# Minibinder design against a TACK group Zn-ribbon domain-containing OB-fold protein

Target sequence: MSIEYDGRTGKPIYIDEREFKVRYRSSLGFLEEYFRGLEEGRILAVRCMDCGARYYPPRSFCIECGSRNIRFYQLSDVGKLVTYTEINVKPQTHSDYTDYIVGVVEVDGVKLVGHVNAKFEDLKPDIDVSISVDRRDGDTYYRIIFKPLERD

Starting binder: SSEEDLQLILRFLYEEHGGREMTYEQRDRYPDRLELIVSFDDGDEMLVTWYAERIEDFTVRFN

This is the structural model for those sequences.
């Protein structure tokens, strides 16, 4: 059995248990594609195919026009550092925290937030940075890492 | 806008630090940087020094 779908003609989709499961499964699988991408070191955003709005993190619908015609696209691995912050943690208890840097990077129509792997003195707004995904063994979460591409 | 970029960073910090409630104290402002003291509900603190090419005058909002 096969499902025939013609978006141009609007031909009725044959509705049975398999069509419902496939349609439902595709809806439930939306964020799974995003996380699979992260596992492979790829960062996915979405764009609305009706109005062109882009979103990161991915959304399953467009908040600008209400469309559900949303497609993933892969972000480039280079972006522009828009702004950044130096974080200095002062714990009240025993702490494993260290000083670190968080940045906002613009790439392919969206903004990412992540850790900046650089000396603070090497940073300024509008520099180019590489974008990568980091996951330590045994962890269930991923980190986005930025590194400056050039030195003065 | 620069305020929107700061809010992205503050949201990131909220999630990074376990979603603990945060209160903010804005210190001196310069044209290209802003210093915030963030206090957590368990007594931890962090200094947040934000750098941007141009920082507009605005009040940091609580989440």
């Amino acid at each position: 059995m096969s499902i025939e779908y013609d978006g141009r003609t609007g031909k009725p989709i044959y509705i049975d248990e398999r069509e419902f499961k496939v349609r439902y499964r595709s809806s439930l699988g939306f964020l799974e594609e995003y996380f699979r991408g992260l596992e492979e070191g790829r960062i996915l955003a979405v764009r609305c195919m009706d109005c062109g709005a882009r979103y990161y993190p991915p959304r399953s619908f467009c908040i600008e026009c209400g469309s559900r015609n949303i497609r993933f696209y892969q972000l480039s691995d280079v972006g522009k550092l828009v702004t950044y912050t130096e974080i200095n943690v002062k714990p009240q208890t025993h702490s494993d925290y260290t000083d670190y840097i968080v940045g906002v990077v613009e790439v392919d129509g969206v903004k990412l937030v992540g850790h900046v792997n650089a000396k603070f003195e090497d940073l300024k707004p509008d520099i180019d940075v590489s974008i990568s995904v980091d996951r330590r063994d045994g962890d269930t979460y991923y980190r986005i890492i930025f590194k400056p591409l050039e030195r003065d | 806008s620069s305020e929107e970029d700061l809010q992205l960073i503050l949201r990131f910090l909220y999630e990074e630090h376990g979603g603990r409630e945060m209160t903010y104290e804005q210190r001196d402002r310069y044209p290209d940087r802003l210093e915030l003291i963030v206090s957590f509900d368990d007594g931890d603190e962090m200094l947040v020094t934000w750098y941007a090419e141009r920082i507009e005058d605005f009040t940091v909002r609580f989440n």

No binder here was made or tested, and all structures and binding effects are predictions.

## Trial 1

Binder glutamate 45 was changed to glycine and glutamate 53 to aspartate. Glu45 had paired its backbone with target Lys90, while Glu53 had rested on target Pro125, near the like-charged Asp126.

Once these mutations were made, the predicted interaction was preserved, and the starting design remained the running best. Gly45 kept the pairing, which needs no side chain, and Asp53 kept both the Pro125 contact and the charge mismatch.

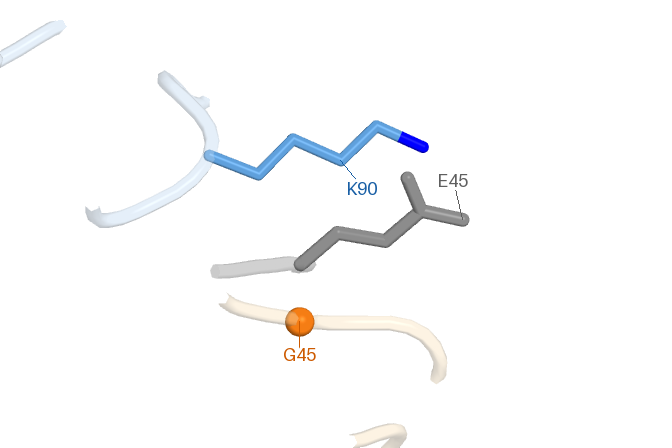
Glutamate 45 to glycine beside target Lys90, with the old side chain gray, the new one orange and target residues blue. Dashes in these pictures mark polar contacts in a single prediction; a bond that most other predictions lack is treated as absent in the text.

## Trial 2

This trial changed binder leucine 8 to phenylalanine, phenylalanine 12 to methionine, histidine 17 to leucine and tyrosine 51 to histidine. From the helix, Leu8 had touched target Lys111, Phe12 had covered Val102, Val113, Gly114 and His115, and His17 had hydrogen-bonded to Tyr100. On the third strand, Tyr51 had lain against target Tyr84 and Phe120.

The set was a large loss for predicted binding and was dropped. No reliable binding arrangement emerged. Losing the Phe12 and Tyr51 rings may have weakened separate hydrophobic anchors, though neither change was isolated.

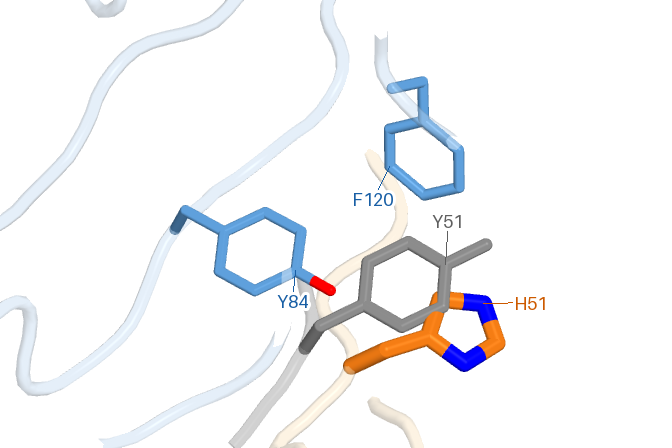
Tyrosine 51 to histidine, laid onto the earlier pose, with target Tyr84 and Phe120.

## Trial 3

Binder aspartate 5 became asparagine and leucine 47 became isoleucine. Asp5 had touched target Thr83 and formed a salt bridge with Lys111, and Leu47 had paired its backbone with Asn88.

As far as predicted binding went, the pair was detrimental and was not kept. Asn5 offered Lys111 a hydrogen bond in place of the salt bridge. Ile47 stayed paired, but the binder shifted and its Tyr51 left target Tyr84. Either the missing charge or the branched isoleucine could have been responsible.

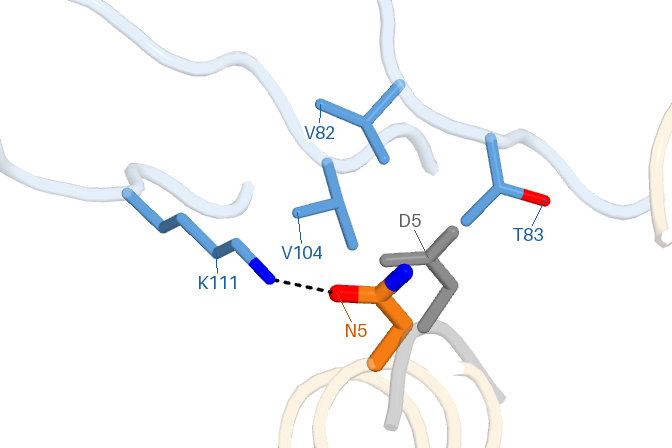
Aspartate 5 to asparagine near target Thr83 and Lys111, with the old binder laid onto the new pose.

## Trial 4

The binder mutations were aspartate 5 to tyrosine, leucine 47 to alanine, valine 48 to aspartate and glutamate 53 to tryptophan. The original residues had contacted target Thr83 and Lys111, the Asn88 backbone, Thr85 and Ile87, and Pro125, respectively.

With these in place, the target was predicted to be engaged far worse than by the running best, which stood. The binder could not be placed with confidence. Plausible causes included removing the charge opposite Lys111 and adding one against hydrophobic Ile87.

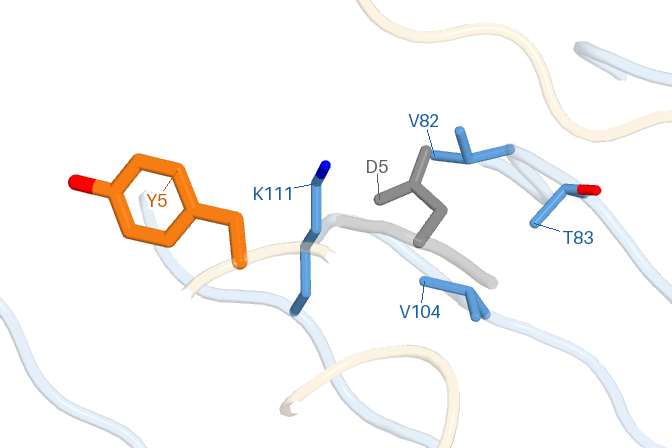
Aspartate 5 to tyrosine, laid onto the earlier pose, near target Thr83 and Lys111.

## Trial 5

Binder aspartate 44, which had touched target Pro91 and hydrogen-bonded to the Gln92 backbone, was changed to histidine.

Once this mutation was made, the modelled interaction was undermined, so Asp44 stayed. His44 found no lasting partner, and a new hydrogen bond from binder Glu16 to target Tyr100 did not compensate. The short carboxylate probably suited this backbone better than a ring did.

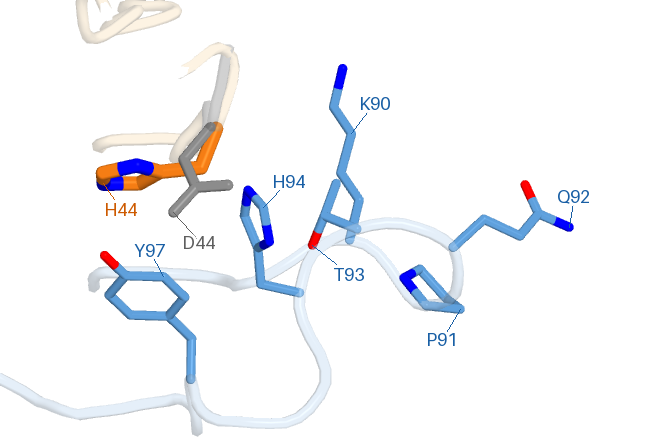
Aspartate 44 to histidine near target Pro91 and Gln92.

## Trial 6

Binder arginine 20 became isoleucine, methionine 46 phenylalanine, leucine 47 tyrosine and threonine 49 histidine. Arg20 had grazed target Tyr97, Met46 had sat on Ile87 and Val89, and Leu47 and Thr49 had paired with the Asn88 and Glu86 backbones.

The combination was a large loss for predicted binding and was discarded. Ile20 made no stable contact, but Phe46 reached target Tyr97, Tyr47 lay on Asn88 and Lys90, and His49 hydrogen-bonded to Asn88. The binder moved, however, and its Leu13 and His17 lost target Tyr100. The bulkier strand may have gained its contacts at the helix's expense.

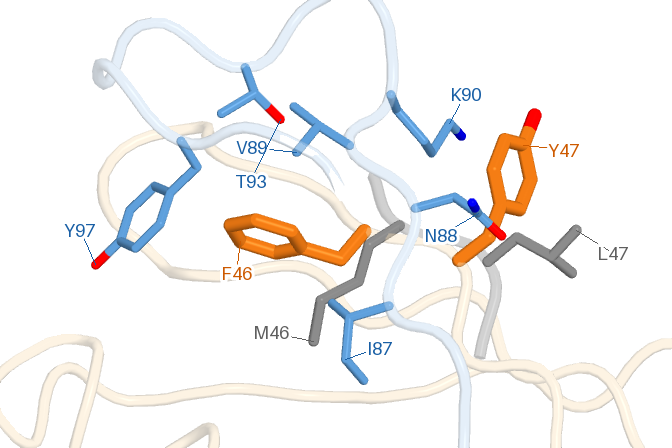
Methionine 46 to phenylalanine and leucine 47 to tyrosine, with target Ile87, Asn88, Val89, Lys90 and Tyr97.

## Trial 7

Binder serine 39 was changed to threonine and glutamate 53 to lysine. Ser39 had no regular target contact, while Glu53 had sat on target Pro125 near Asp126.

For predicted binding, the pair was beneficial, and it became the running best. Lys53 kept Pro125 and formed a salt bridge with Asp126. Binder Ala52 now touched target Thr83, although Trp50 and Tyr51 lost their hydrogen bonds to it. Thr39 stayed off the interface, so turning repulsion into attraction was the likelier, though unisolated, cause.

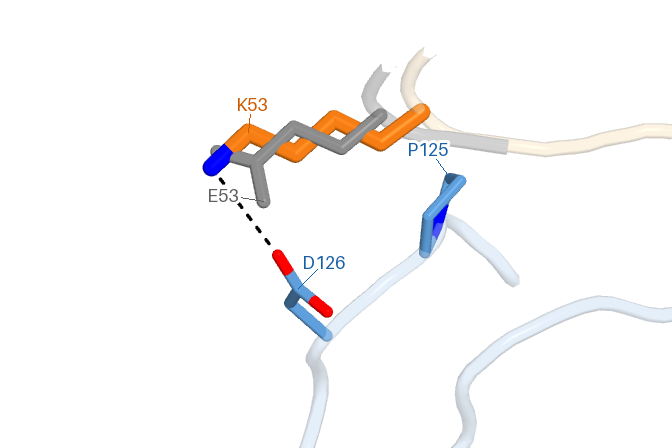
Glutamate 53 to lysine beside target Pro125 and Asp126.

## Trial 8

This trial changed binder aspartate 5 to glutamate, tyrosine 14 to lysine, tyrosine 24 to isoleucine and tryptophan 50 to histidine. Asp5 had met target Thr83 and Lys111, Trp50 had covered Thr83 and Thr85, and neither tyrosine had consistently touched the target.

With these in place, the modelled binder engaged the target better than the running best, and all four were carried forward. The longer Glu5 kept its salt bridge and also reached target Val82 and Val104, while binder Glu4 gained a salt bridge to Lys111. His50 hydrogen-bonded to target Thr85, and Lys14 and Ile24 remained uninvolved. Extra reach and a smaller polar ring could both have helped.

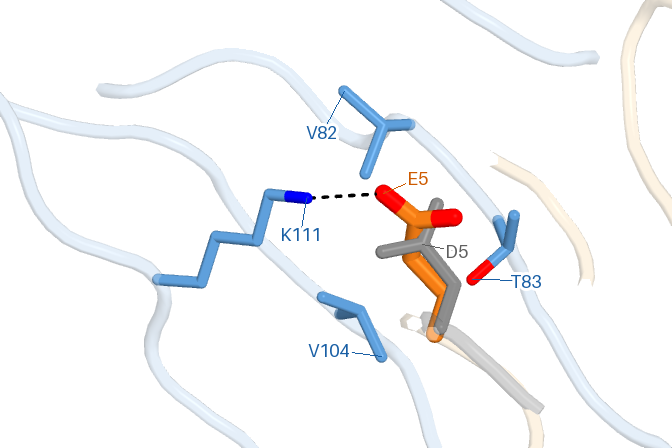
Aspartate 5 to glutamate among target Val82, Thr83, Val104 and Lys111.

## Trial 9

Binder glutamate 5 reverted to aspartate and histidine 50 to tryptophan, alongside isoleucine 24 to phenylalanine and leucine 47 to proline. Glu5 had spanned target Val82, Thr83, Val104 and Lys111, and His50 had bonded to Thr85. Leu47 had paired with Asn88, and Ile24 had no steady partner.

Once these mutations were made, the predicted interaction was weakened, and they were dropped. Asp5 no longer reached the valines, and Trp50 hydrogen-bonded to Thr83 instead. Binder Glu4 lost its salt bridge, and Glu45 its backbone pairing with target Lys90. Pro47 still bonded to Asn88, but proline lacks an amide hydrogen and may have disturbed the strand.

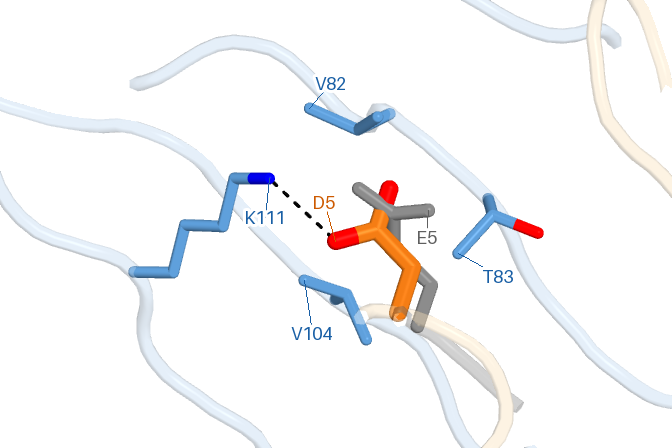
Glutamate 5 to aspartate among target Val82, Thr83, Val104 and Lys111.

## Trial 10

Binder isoleucine 9, a helix residue lying against target Thr85, Val102 and Val104, was changed to threonine.

The mutation was a gain for predicted binding and entered the running best. Thr9 kept Thr85 and Val102 but gave up Val104, while binder Glu4 settled against target Lys111. A smaller residue may have let the helix sit more comfortably, but the contacts did not clearly explain the gain.

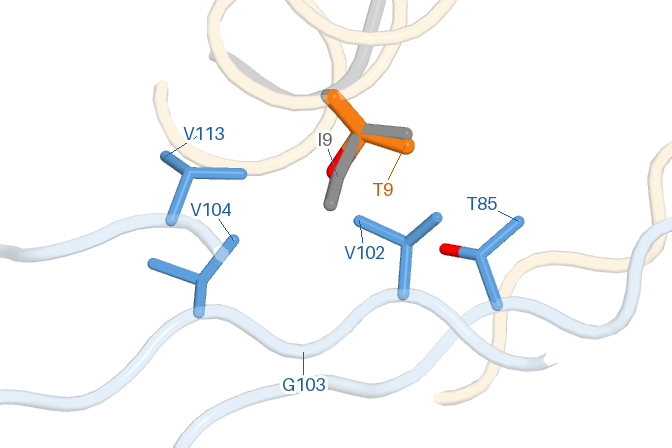
Isoleucine 9 to threonine facing target Thr85, Val102 and Val104.

## Trial 11

Binder glutamate 16 became isoleucine and glutamate 45 became methionine. Glu16 had hydrogen-bonded to target His115, and Glu45 by now held Lys90 through packing and a salt bridge as well as its backbone.

In terms of predicted binding, the pair was neutral and was not adopted. Ile16 traded His115 for contact with target Tyr100, and Met45 retained only the backbone pairing. The lost polar interactions were apparently minor, or offset by the new packing.

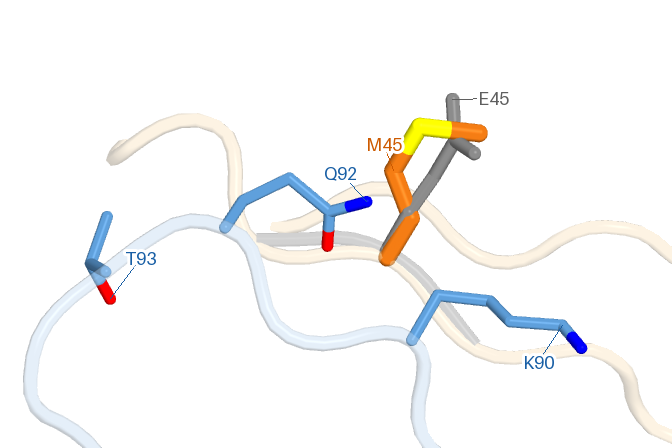
Glutamate 45 to methionine beside target Lys90.

## Trial 12

Binder leucine 13, which had rested on target Ile87 and Tyr100, was changed to proline.

With Pro13 in place, the target was predicted to be engaged far worse than by the running best, so leucine stayed. No dependable pose was found. Proline probably disrupted the helix next to binder Phe12, besides removing leucine's packing.

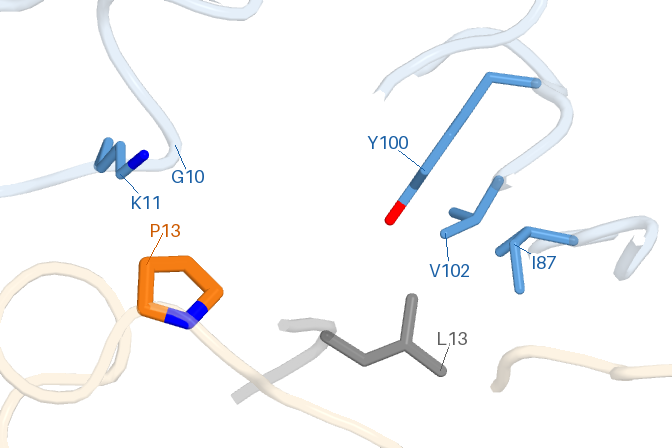
Leucine 13 to proline, laid onto the earlier pose, near target Ile87 and Tyr100.

## Trial 13

Binder glutamate 45, the salt-bridge and backbone partner of target Lys90, was changed to lysine.

Once the charge was reversed, the computed interaction was preserved, and the running best stood. Lys45 kept only the backbone pairing. As with glycine and methionine, this suggested that the side chain here mattered little.

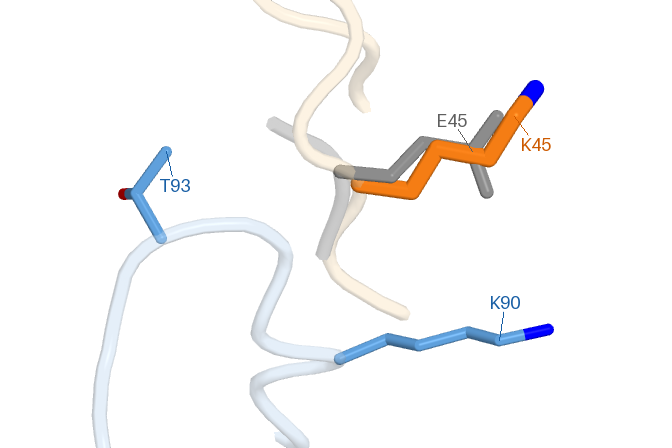
Glutamate 45 to lysine beside target Lys90.

## Trial 14

Binder leucine 13, in contact with target Ile87 and Tyr100, became isoleucine.

The mutation was predicted to be binding-neutral and was not carried forward. Ile13 held Ile87 but left Tyr100, and binder Glu16 lost its bond to target His115. Binder His17 now packed against Tyr100, perhaps making up the difference.

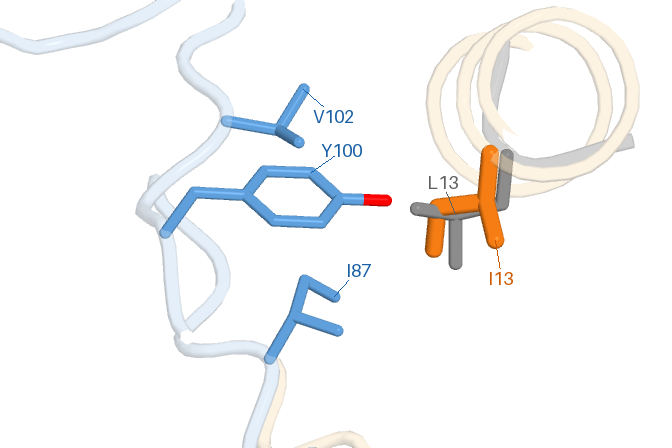
Leucine 13 to isoleucine near target Ile87 and Tyr100.

## Trial 15

The binder mutations were glutamate 4 to tyrosine, threonine 9 to valine, leucine 13 to tyrosine and histidine 50 to glutamine. The old residues had contacted target Lys111, Thr85 and Val102, Ile87 and Tyr100, and Thr83 and Thr85, respectively.

As far as modelled binding went, the set was detrimental and was dropped. Val9 and Tyr13 kept the same partners, but Tyr4 could form no salt bridge and Gln50 only brushed the target. Binder Leu8, His17 and Val48 lost their contacts with target Lys111, Tyr100 and Ile87, suggesting a general loosening with no single identifiable cause.

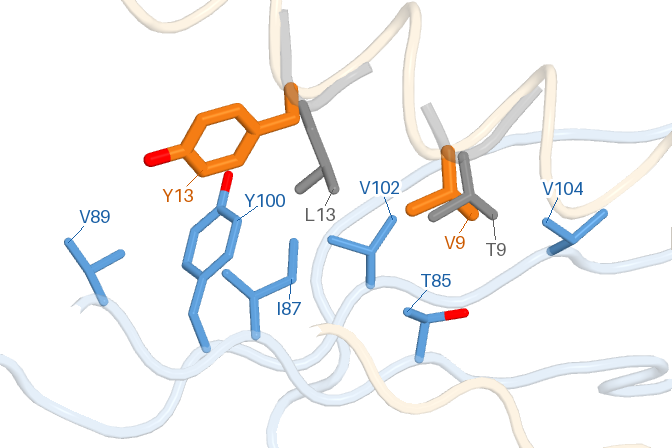
Threonine 9 to valine and leucine 13 to tyrosine, with target Thr85, Ile87, Tyr100 and Val102.

## Trial 16

Binder histidine 17 became asparagine, arginine 29 histidine, histidine 50 tryptophan and lysine 53 glutamate. His17 had hydrogen-bonded to target Tyr100 and His50 to Thr85, Lys53 had bridged to Asp126, and Arg29 had no stable contact.

With these in place, the target was predicted to be engaged worse than by the running best, which was retained. Asn17 scarcely reached Tyr100, Trp50 moved its hydrogen bond to Thr83, and Glu53 again faced Asp126 with a like charge. The renewed repulsion fitted trial 7, although the other changes may have contributed.

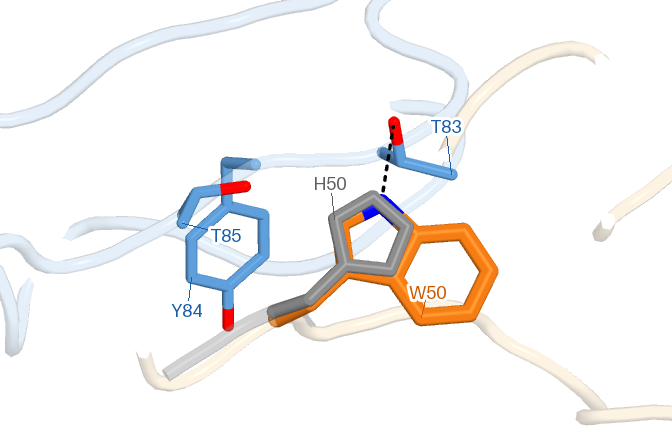
Histidine 50 to tryptophan beside target Thr83, Tyr84 and Thr85.

## What the predictions favored

The best design came from trial 10 and combined the mutations of trials 7, 8 and 10. It was predicted to bind far better than the start, with a confidently modelled interface.

Final binder: SSEEELQLTLRFLKEEHGGREMTIEQRDRYPDRLELIVTFDDGDEMLVTHYAKRIEDFTVRFN

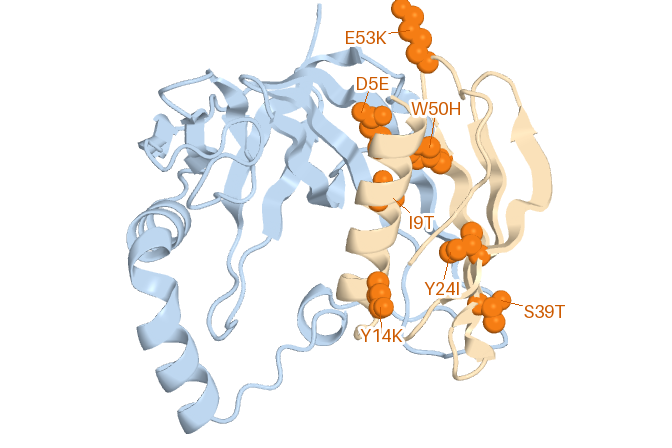
The final complex, with the target pale blue, the binder pale orange and side chains that differ from the start as orange spheres.

The predictions favored a binder strand paired with the backbone of target Tyr84, Glu86, Asn88 and Lys90. Along it, hydrophobic Met46 and Val48 covered target Ile87, Tyr51 lay on Tyr84 and Phe120, and His50 bonded to Thr85. Position 45 tolerated varied side chains, whereas histidine was a poor substitute for Asp44.

On the binder helix, they favored a small threonine at 9 and an aliphatic residue at 13, with Phe12 over target Val102 to His115 and His17 bonded to Tyr100. Complementary charges accompanied the gains, with binder Glu4 and Glu5 at target Lys111 and binder Lys53 at target Asp126.

The predictions argued against proline in the helix and an acid facing Asp126. On the weaker evidence of combined mutations, they also discouraged removing the charge at binder position 5, replacing Phe12 or Tyr51, and adding bulk, proline or a buried charge to the pairing strand.